The target is a thylakoid-associated protein from Nostocales, an order of cyanobacteria, and the sequence shown may be only one domain of it.

Target sequence: MTEQELLEAMKLTIIARDWQGYLSFRRQLIALDPKFQSKMRAFYEELSDADLIAYADYFGFDQKLPNHIKEYLKIKEKAKQEERERLAQERTSAWETTIQSSKPILRKPSKD

The site is mostly helical. Glu5, Glu8, Ala9, Leu12, Thr13, Ile15, Ala16, Trp19, Gln20 and Phe25 of the target line one stretch of it, with Ala50, Asp51 and Tyr58 contributing from further along the chain. Met1, Arg17, Asp18 and the segment from Arg107 to Asp112 add loop surface. The site is therefore mixed: small and greasy side chains lie among acidic ones, with arginine and lysine at its edges.

The binder is an antibody Fv. Its heavy-chain residues carry the prefix H: and its light-chain residues L:, each chain being numbered sequentially from its first residue.

Starting design, heavy and light variable domains: VH: QVQLVQSGAELKKPGASVKLSCKASGYTLTIFYYSWVKQATGQGLEWIGEIILGDGKAYYNEKFKGRATLTADKSTSTAYMELRSLRSEDSAVYFCARALLGSPPLIWGTGTTVTVSS VL: DIQMTQSPSSLSASVGDRVTITCKASDHIDNYLAWYQQKPGQAPRLLISGAKFLITGVPSRFSGSGTGKDYTLTISSLQPEDFATYYCQQKYSRPRTFGGGTKVEIK

Modelled complex:
Amino acid sequence: MTEQELLEAMKLTIIARDWQGYLSFRRQLIALDPKFQSKMRAFYEELSDADLIAYADYFGFDQKLPNHIKEYLKIKEKAKQEERERLAQERTSAWETTIQSSKPILRKPSKD
Amino acid sequence: QVQLVQSGAELKKPGASVKLSCKASGYTLTIFYYSWVKQATGQGLEWIGEIILGDGKAYYNEKFKGRATLTADKSTSTAYMELRSLRSEDSAVYFCARALLGSPPLIWGTGTTVTVSS
Amino acid sequence: DIQMTQSPSSLSASVGDRVTITCKASDHIDNYLAWYQQKPGQAPRLLISGAKFLITGVPSRFSGSGTGKDYTLTISSLQPEDFATYYCQQKYSRPRTFGGGTKVEIK
Repeated sequence: MTEQELLEAMKLTIIARDWQGYLSFRRQLIALDPKFQSKMRAFYEELSDADLIAYADYFGFDQKLPNHIKEYLKIKEKAKQEERERLAQERTSAWETTIQSSKPILRKPSKD
Repeated sequence: QVQLVQSGAELKKPGASVKLSCKASGYTLTIFYYSWVKQATGQGLEWIGEIILGDGKAYYNEKFKGRATLTADKSTSTAYMELRSLRSEDSAVYFCARALLGSPPLIWGTGTTVTVSS
Repeated sequence: DIQMTQSPSSLSASVGDRVTITCKASDHIDNYLAWYQQKPGQAPRLLISGAKFLITGVPSRFSGSGTGKDYTLTISSLQPEDFATYYCQQKYSRPRTFGGGTKVEIK
């Protein structure tokens, strides 16, 4: 695939919320252009705010994100920290007796 | 905006064949796939199969294997589904949908109604 | 083949109600699950990809959850425009399979 085709595929995976597909195409793009990471700002500027928010919610902070998206992440992280601090003050033995039922699951690329 | 334009309604007799088309506007990627979905009146959605544009490789629901043929034309961005040996139970709306490999389809056609009656 | 069992098959609810629809896969599908909305006479509309990720333009009252075999679509505050039939679909393996659908009727 060409660089332009991979860029378009990356956009389409974000729109579809297919994060494993995004990572697969991004790896292919970096293999074609090892300097692409320095171009991420230009890539972000082509996405809608709704898609960028979804992207940022999944992948987290990146210095190259537009300023309003970075501000969104800061506000969200502050709210999470305040909730964690509140729950820690309400700490009880009940959560220590709960068997953790899940672990992070690494998803494979699509079977296509 | 990309749209999928499906061919017009079809009236067929039992035993005939029908070939439906689904044309995408806009650019084309070899890693697009087209999915075909059947919906009989008042019924749910049933996956018929899918075809990958770049290599033309098709995958079928076993229920339709042997009667359905999926093809695609990269130069016209058009996917085709041929259904042979039509029966009355093949009367349905047939949707096409396009997606990137690994992704669910965001873009759907409006469907083609096929009526099979004696 | 992976069968998708969707429940309930239909429900009636009032505007403002919380609505929950479930899909159970016959085998693990690793969050390769999509939710669709279909209104009468229309094509399906993708609402949620990857079990829980909302597509752009879908109202935030829609959410998805679940893992393994068990998945849920939730509408936190039902609106009149949410009258539709909802389908899950697994894309973990071929053949791709849909749930039987859930018809949501507004009282």

In the starting model, H:Leu29, H:Ile31, H:Phe32, H:Leu100 and H:Leu106 cover the apolar parts of the target helices, while H:Tyr27 hydrogen-bonds to target Glu8 and H:Ser103 to target Asp18. The light chain sits around target Ala16 and Arg17, mainly through L:Ser49, L:Phe53, L:Leu54, L:Ile55 and L:Thr56. All structures and rankings here are computed, not measured, so experiments could disagree with them. Each design below is compared with the reference, meaning the best-ranked design so far.

The first design carries L:p.Thr56Gln, in CDR-L2. It ranks about level with the reference, which stays unchanged. L:Thr56 hydrogen-bonds to target Arg17 and Asp51 and rests against Ala50. L:Gln56 keeps the Ala50 contact but hydrogen-bonds to target Ser48 instead. One polar side chain replaces another, and the exchange of partners probably balances out.

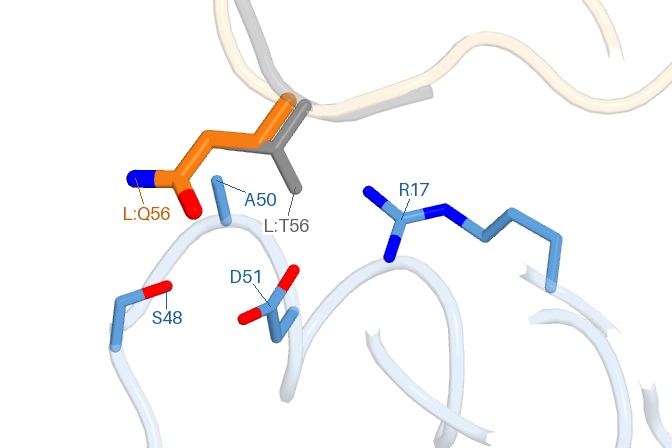
Close-up of L:p.Thr56Gln with target Arg17, Ser48, Ala50 and Asp51; the old side chain is gray, the new one orange and the target's residues blue. In every panel, a dashed line is a polar contact in that particular model; only those that persist from model to model count as bonds in the text.

The next substitution is H:p.Asp55Asn, in CDR-H2. This design ranks better and becomes the reference. Neither H:Asp55 nor H:Asn55 holds a steady contact with the target, so the contacts do not explain the gain. The substitution does remove a negative charge, which may suit a site containing several acidic residues, but that is only a tentative inference.

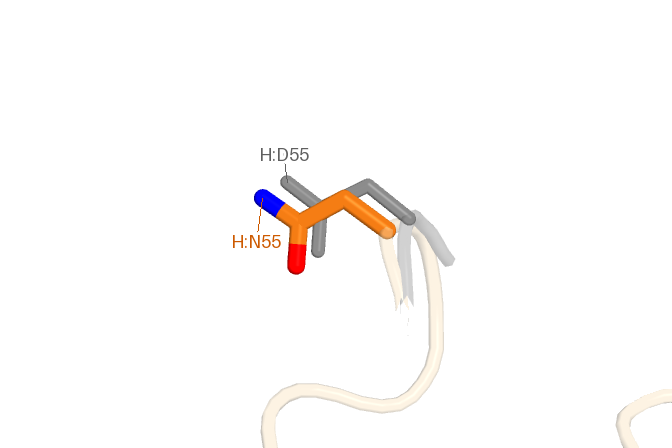
Close-up of H:p.Asp55Asn, where no target residue is close enough to be drawn.

With H:Asn55 in place, H:p.Phe32Leu changes an aromatic residue of CDR-H1. The substitution is predicted to be severely damaging, and the reference stands. H:Phe32 packs against target Leu12, whereas the leucine variant yields no binding pose that the model holds with confidence. Leucine is also apolar, so greasiness alone does not seem to be enough here; the larger aromatic ring probably fills space that leucine leaves empty.

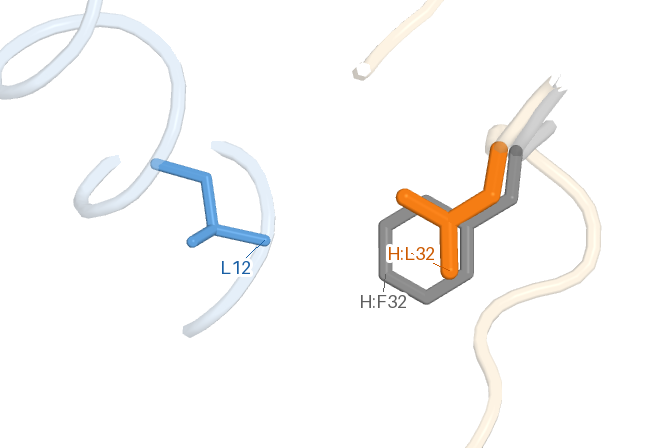
Close-up of H:p.Phe32Leu, with the variant laid onto the earlier design's pose and target Leu12 drawn.

H:p.Leu101His follows, in CDR-H3. It is superior to the reference by a large margin in the score, and is carried forward. Both the old leucine and the new histidine make only marginal contact with target Asp18, so the contacts do not account for so large a gain. A plausible inference is that a polar side chain suits this acidic, exposed edge better than a greasy one.

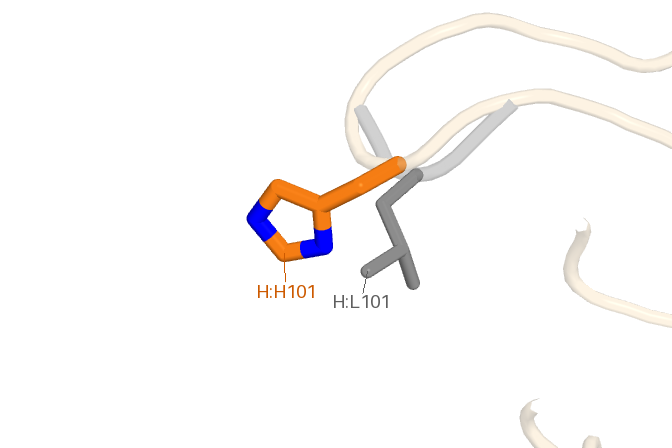
Close-up of H:p.Leu101His, where no target residue is close enough to be drawn.

L:p.Thr56Gln is now tried again, on a reference that contains H:Asn55 and H:His101. This time predicted affinity decreases, and L:Thr56 is kept. The contact changes match those seen before: hydrogen bonds to target Arg17 and Asp51 give way to one with Ser48, while packing on Ala50 persists. The contacts therefore do not show why the same substitution is neutral in one background and unfavorable in the other.

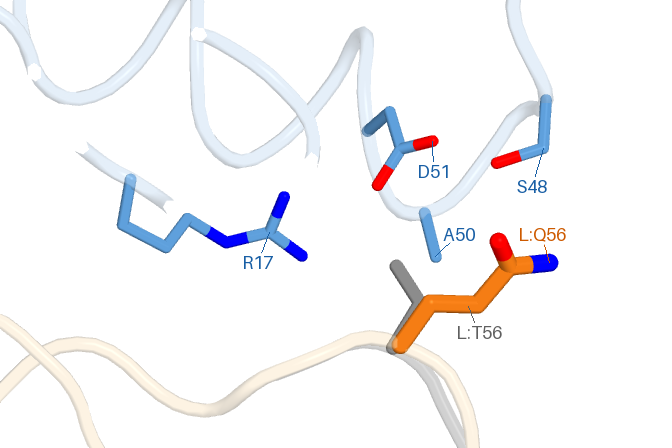
Close-up of L:p.Thr56Gln in the updated design, with target Arg17, Ser48, Ala50 and Asp51.

H:p.Ser103Asp places an acidic side chain in CDR-H3. The design ranks far worse and is not carried forward. H:Ser103 hydrogen-bonds to target Asp18 and packs against it; with H:Asp103, the model finds no pose it can trust. The likely reason is charge, since the substitution sets one carboxylate facing another.

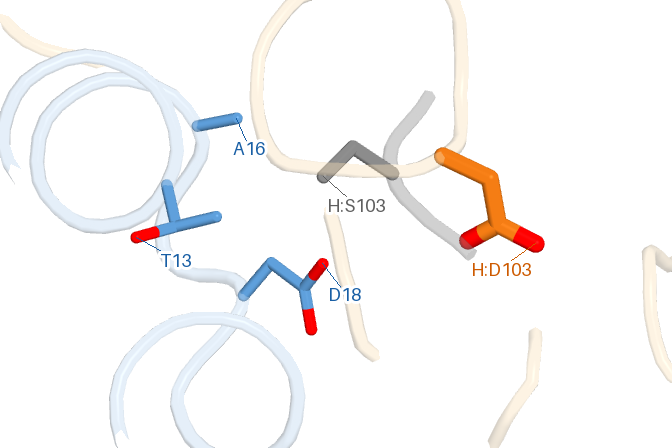
Close-up of H:p.Ser103Asp, with the variant laid onto the earlier design's pose and target Thr13, Ala16 and Asp18 drawn.

Also in CDR-H3, H:p.Pro105Tyr replaces a proline with a large aromatic residue. Predicted binding is stronger, and H:Tyr105 joins the reference. Neither residue has a steady target contact, and the hydrogen bond from H:Tyr27 to target Glu8 disappears in the new model. The listed contacts thus offer no explanation for the improvement. An effect on the shape of the loop is possible, but nothing here demonstrates it.

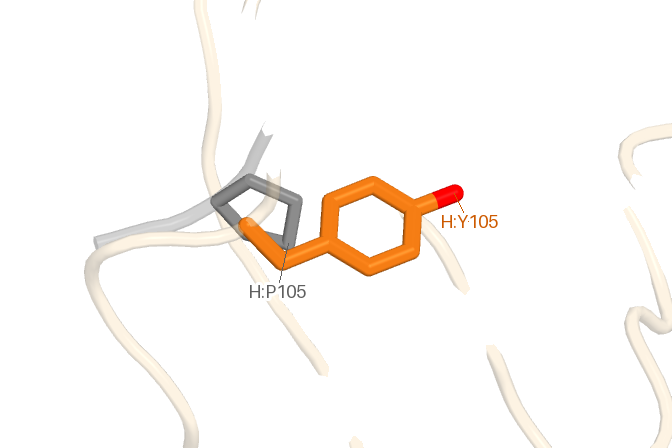
Close-up of H:p.Pro105Tyr, with the old binder laid onto the new pose and no target residue close enough to be drawn.

The reference now carries H:Asn55, H:His101 and H:Tyr105. Onto it goes H:p.Leu100Pro, which is predicted to be strongly damaging and is rejected. H:Leu100 packs on target Ala9 and Leu12; H:Pro100 keeps Leu12, loses Ala9 and reaches Thr13. Elsewhere, H:Tyr27 regains its hydrogen bond to Glu8, H:Ile31 touches Ala9 and L:Ile55 packs on Arg17, yet these gains do not rescue the design. Proline is smaller and more rigid than leucine, and probably fills this apolar patch less well.

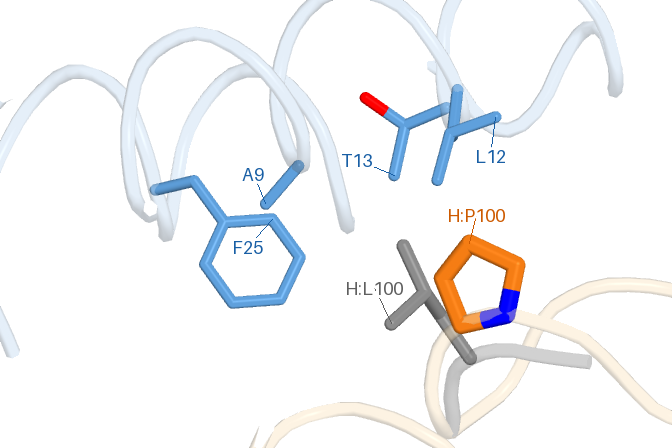
Close-up of H:p.Leu100Pro with target Ala9, Leu12, Thr13 and Phe25.

H:p.Ser103Asp returns in this newer background. Again it is far inferior to the reference, which remains as it is. H:Ser103 now hydrogen-bonds to target Asp18 through its backbone as well as its side chain. H:Asp103 still packs on Asp18, and on Ala16 too, but loses both hydrogen bonds. Here the model is clear enough to show the two negative charges close together, which supports repulsion as the probable cause.

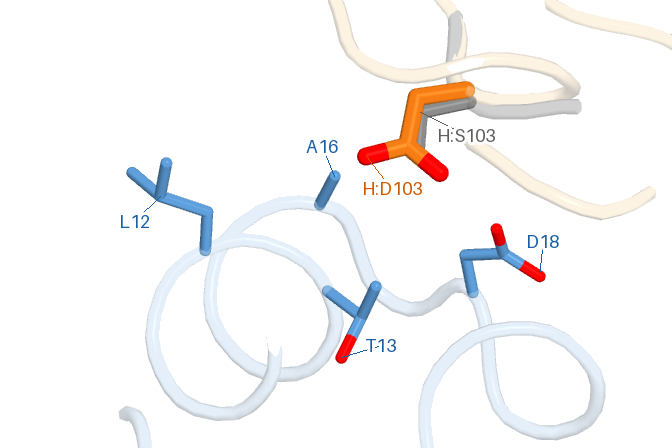
Close-up of H:p.Ser103Asp in the updated design, with target Leu12, Thr13, Ala16 and Asp18.

At the same position, H:p.Ser103Gly removes the side chain without adding charge. The design ranks worse, though the drop is not described as large, and serine stays. Glycine leaves only a slight contact with target Asp18, and both hydrogen bonds are gone. H:Pro104 gains packing on Ala16, while L:Ser49 loses its packing on Arg17. Losing the polar side chain probably costs something, but less than installing a like charge.

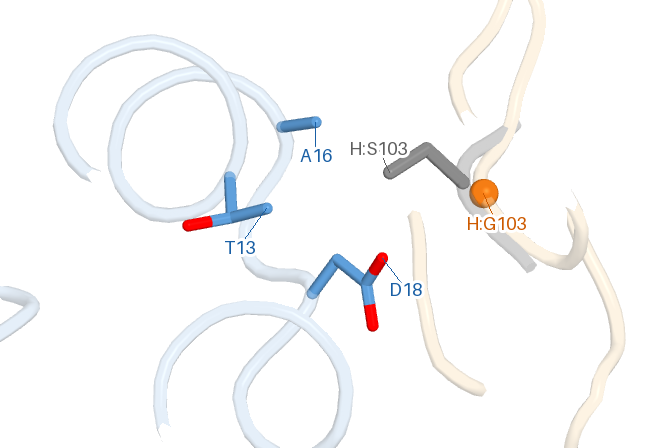
Close-up of H:p.Ser103Gly with target Thr13, Ala16 and Asp18.

H:p.His101Ser revisits the position where histidine replaced leucine. The substitution is tolerated, ranking about equal to the reference, and histidine is retained. In this background H:His101 packs on target Asp112, whereas H:Ser101 has no steady contact. Losing that packing has little predicted cost. Because serine and histidine are both polar, the result fits the idea that avoiding a greasy residue matters more here than any contact made by histidine.

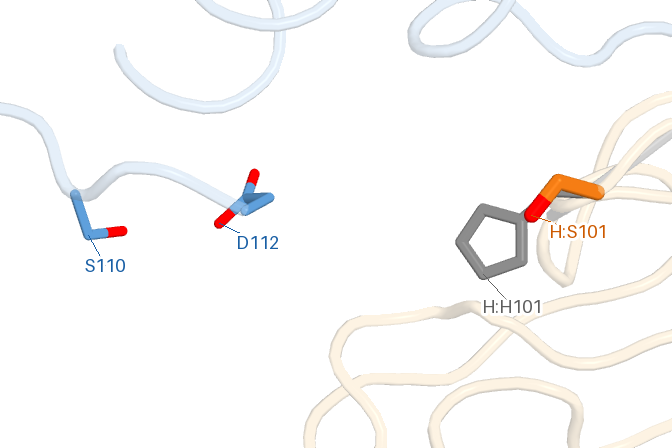
Close-up of H:p.His101Ser with target Ser110 and Asp112.

On the light chain, L:p.Tyr32Leu alters CDR-L1. Its predicted effect is neutral, and the reference does not change. L:Tyr32 hydrogen-bonds to the backbone of target Lys108 and Ser110 and packs across Lys108, Pro109 and Ser110. L:Leu32 has no steady contact at all. These tyrosine contacts near the target's C-terminal end therefore seem to add little to the ranking, however substantial they look in the model.

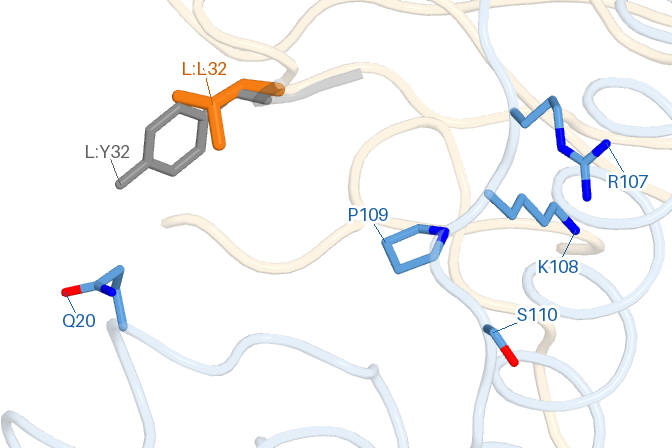
Close-up of L:p.Tyr32Leu with target Gln20, Arg107, Lys108, Pro109 and Ser110.

L:p.Thr56Ala then trims the CDR-L2 threonine to a small apolar residue. The design holds level with the reference, and threonine stays. The hydrogen bonds to target Arg17 and Asp51 vanish, leaving only light contact with those residues and Ala50. Since alanine is tolerated without them, losing these bonds is unlikely to explain by itself why glutamine ranks worse in the later background; its greater length may contribute.

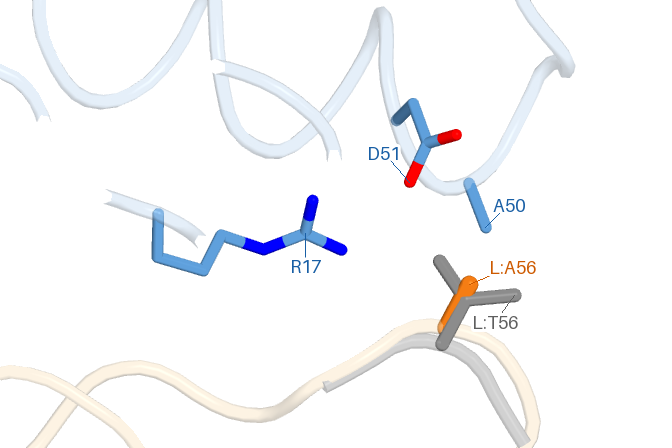
Close-up of L:p.Thr56Ala with target Arg17, Ala50 and Asp51.

In CDR-H3, H:p.Leu106Tyr exchanges an apolar side chain for a larger aromatic one with a hydroxyl group. Predicted affinity decreases, so leucine is kept. Both residues pack on target Ile15, and H:Pro104 gains packing on Ala16 in the variant. The contacts alone would not foretell a loss. A compact, wholly apolar side chain may simply suit the surroundings of Ile15 better than a bulkier, partly polar one.

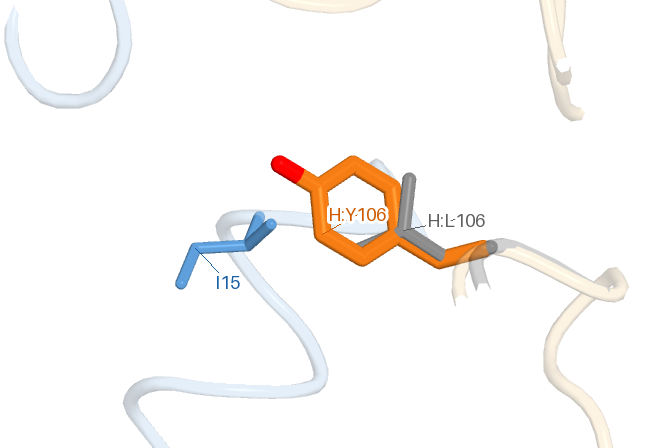
Close-up of H:p.Leu106Tyr with target Ile15.

L:p.Tyr32Arg puts a positive charge where leucine was tried earlier. It too ranks about the same, and the reference is unchanged. L:Arg32 gives up the tyrosine's contacts with target Lys108, Pro109 and Ser110, and only grazes Gln20. A greasy and a charged replacement are thus both tolerated, which suggests that this position makes few demands on its side chain.

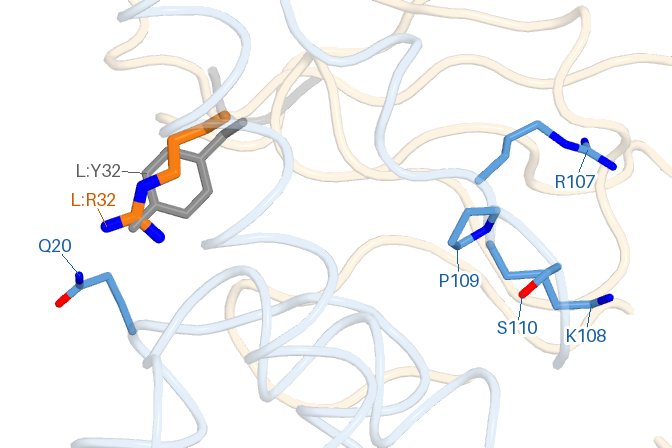
Close-up of L:p.Tyr32Arg with target Gln20, Arg107, Lys108, Pro109 and Ser110.

H:p.Leu29Arg introduces a positive charge into CDR-H1, opposite the acidic part of the target helix. The design is far inferior by the score, and the reference is retained. H:Leu29 packs on target Glu5 and Ala9; H:Arg29 forms a salt bridge with Glu8 instead. The pose shifts, however, and H:Tyr27 loses its packing on Glu8, H:Ile31 its packing on Phe25, and H:Ser103 its backbone hydrogen bond to Asp18. The new salt bridge probably does not repay the loss of apolar packing and the disturbance around it.

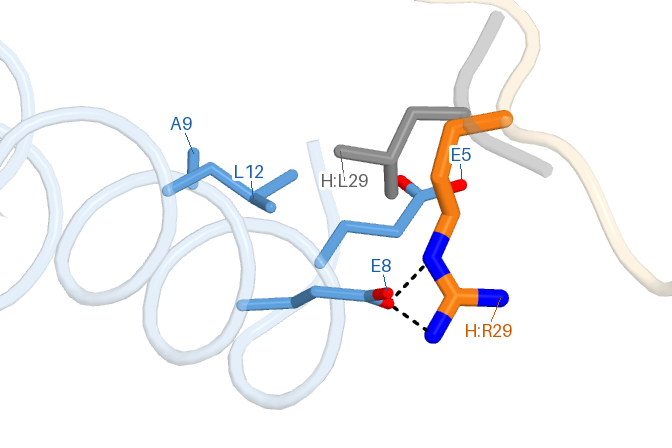
Close-up of H:p.Leu29Arg with target Glu5, Glu8, Ala9 and Leu12.

The best design overall is therefore the reference carrying H:p.Asp55Asn, H:p.Leu101His and H:p.Pro105Tyr. It ranks far better than the starting design, and its interface is modelled with confidence.

Final design, heavy and light variable domains: VH: QVQLVQSGAELKKPGASVKLSCKASGYTLTIFYYSWVKQATGQGLEWIGEIILGNGKAYYNEKFKGRATLTADKSTSTAYMELRSLRSEDSAVYFCARALHGSPYLIWGTGTTVTVSS VL: DIQMTQSPSSLSASVGDRVTITCKASDHIDNYLAWYQQKPGQAPRLLISGAKFLITGVPSRFSGSGTGKDYTLTISSLQPEDFATYYCQQKYSRPRTFGGGTKVEIK

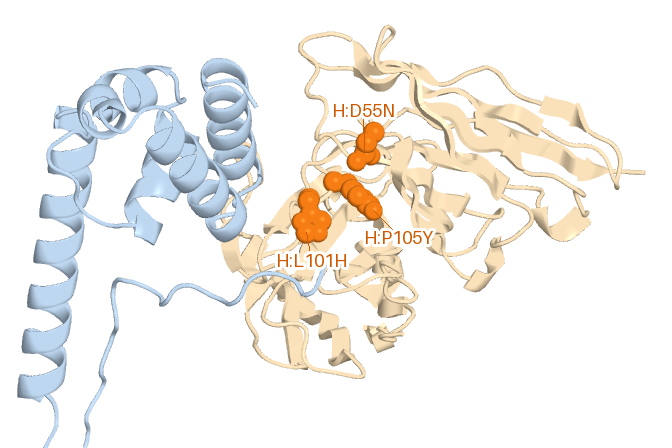
The whole final complex, with the target pale blue, the binder pale orange and the side chains that differ from the start shown as orange spheres.

Taken together, the predictions favor a binder whose heavy chain lays an apolar surface over the target's helix. H:Phe32 should remain aromatic against Leu12, H:Leu100 should remain leucine over Ala9 and Leu12, and H:Leu29 should stay apolar beside Glu5 and Ala9, even though acidic residues nearby seem to invite a positive charge. At H:106, leucine is preferred to tyrosine against Ile15.

Facing target Asp18, H:103 calls for a small, uncharged side chain that can hydrogen-bond. Serine does this best among the residues tried; glycine is worse and aspartate far worse. At H:101, the polar residues histidine and serine rank alike, and histidine far outranks leucine, although serine and leucine are never compared directly. The gains from H:Asn55 and H:Tyr105 are worth keeping, but their causes remain open because neither residue touches the target steadily.

The light chain is more permissive where it is tested. L:32 accepts tyrosine, leucine or arginine, and L:56 accepts threonine or alanine, with glutamine less reliable. Other light-chain contacts, such as those of L:Phe53 with Arg17, Trp19 and Tyr58, or the salt bridges from L:Arg94 and L:Arg96 to Asp112, look reasonable in the model but are never varied, so their importance is unknown. What to avoid is clearer: negative charge facing Asp18, and any substitution that breaks the apolar packing of H:29, H:32 or H:100. A new contact, even a salt bridge, is no guarantee of stronger predicted binding.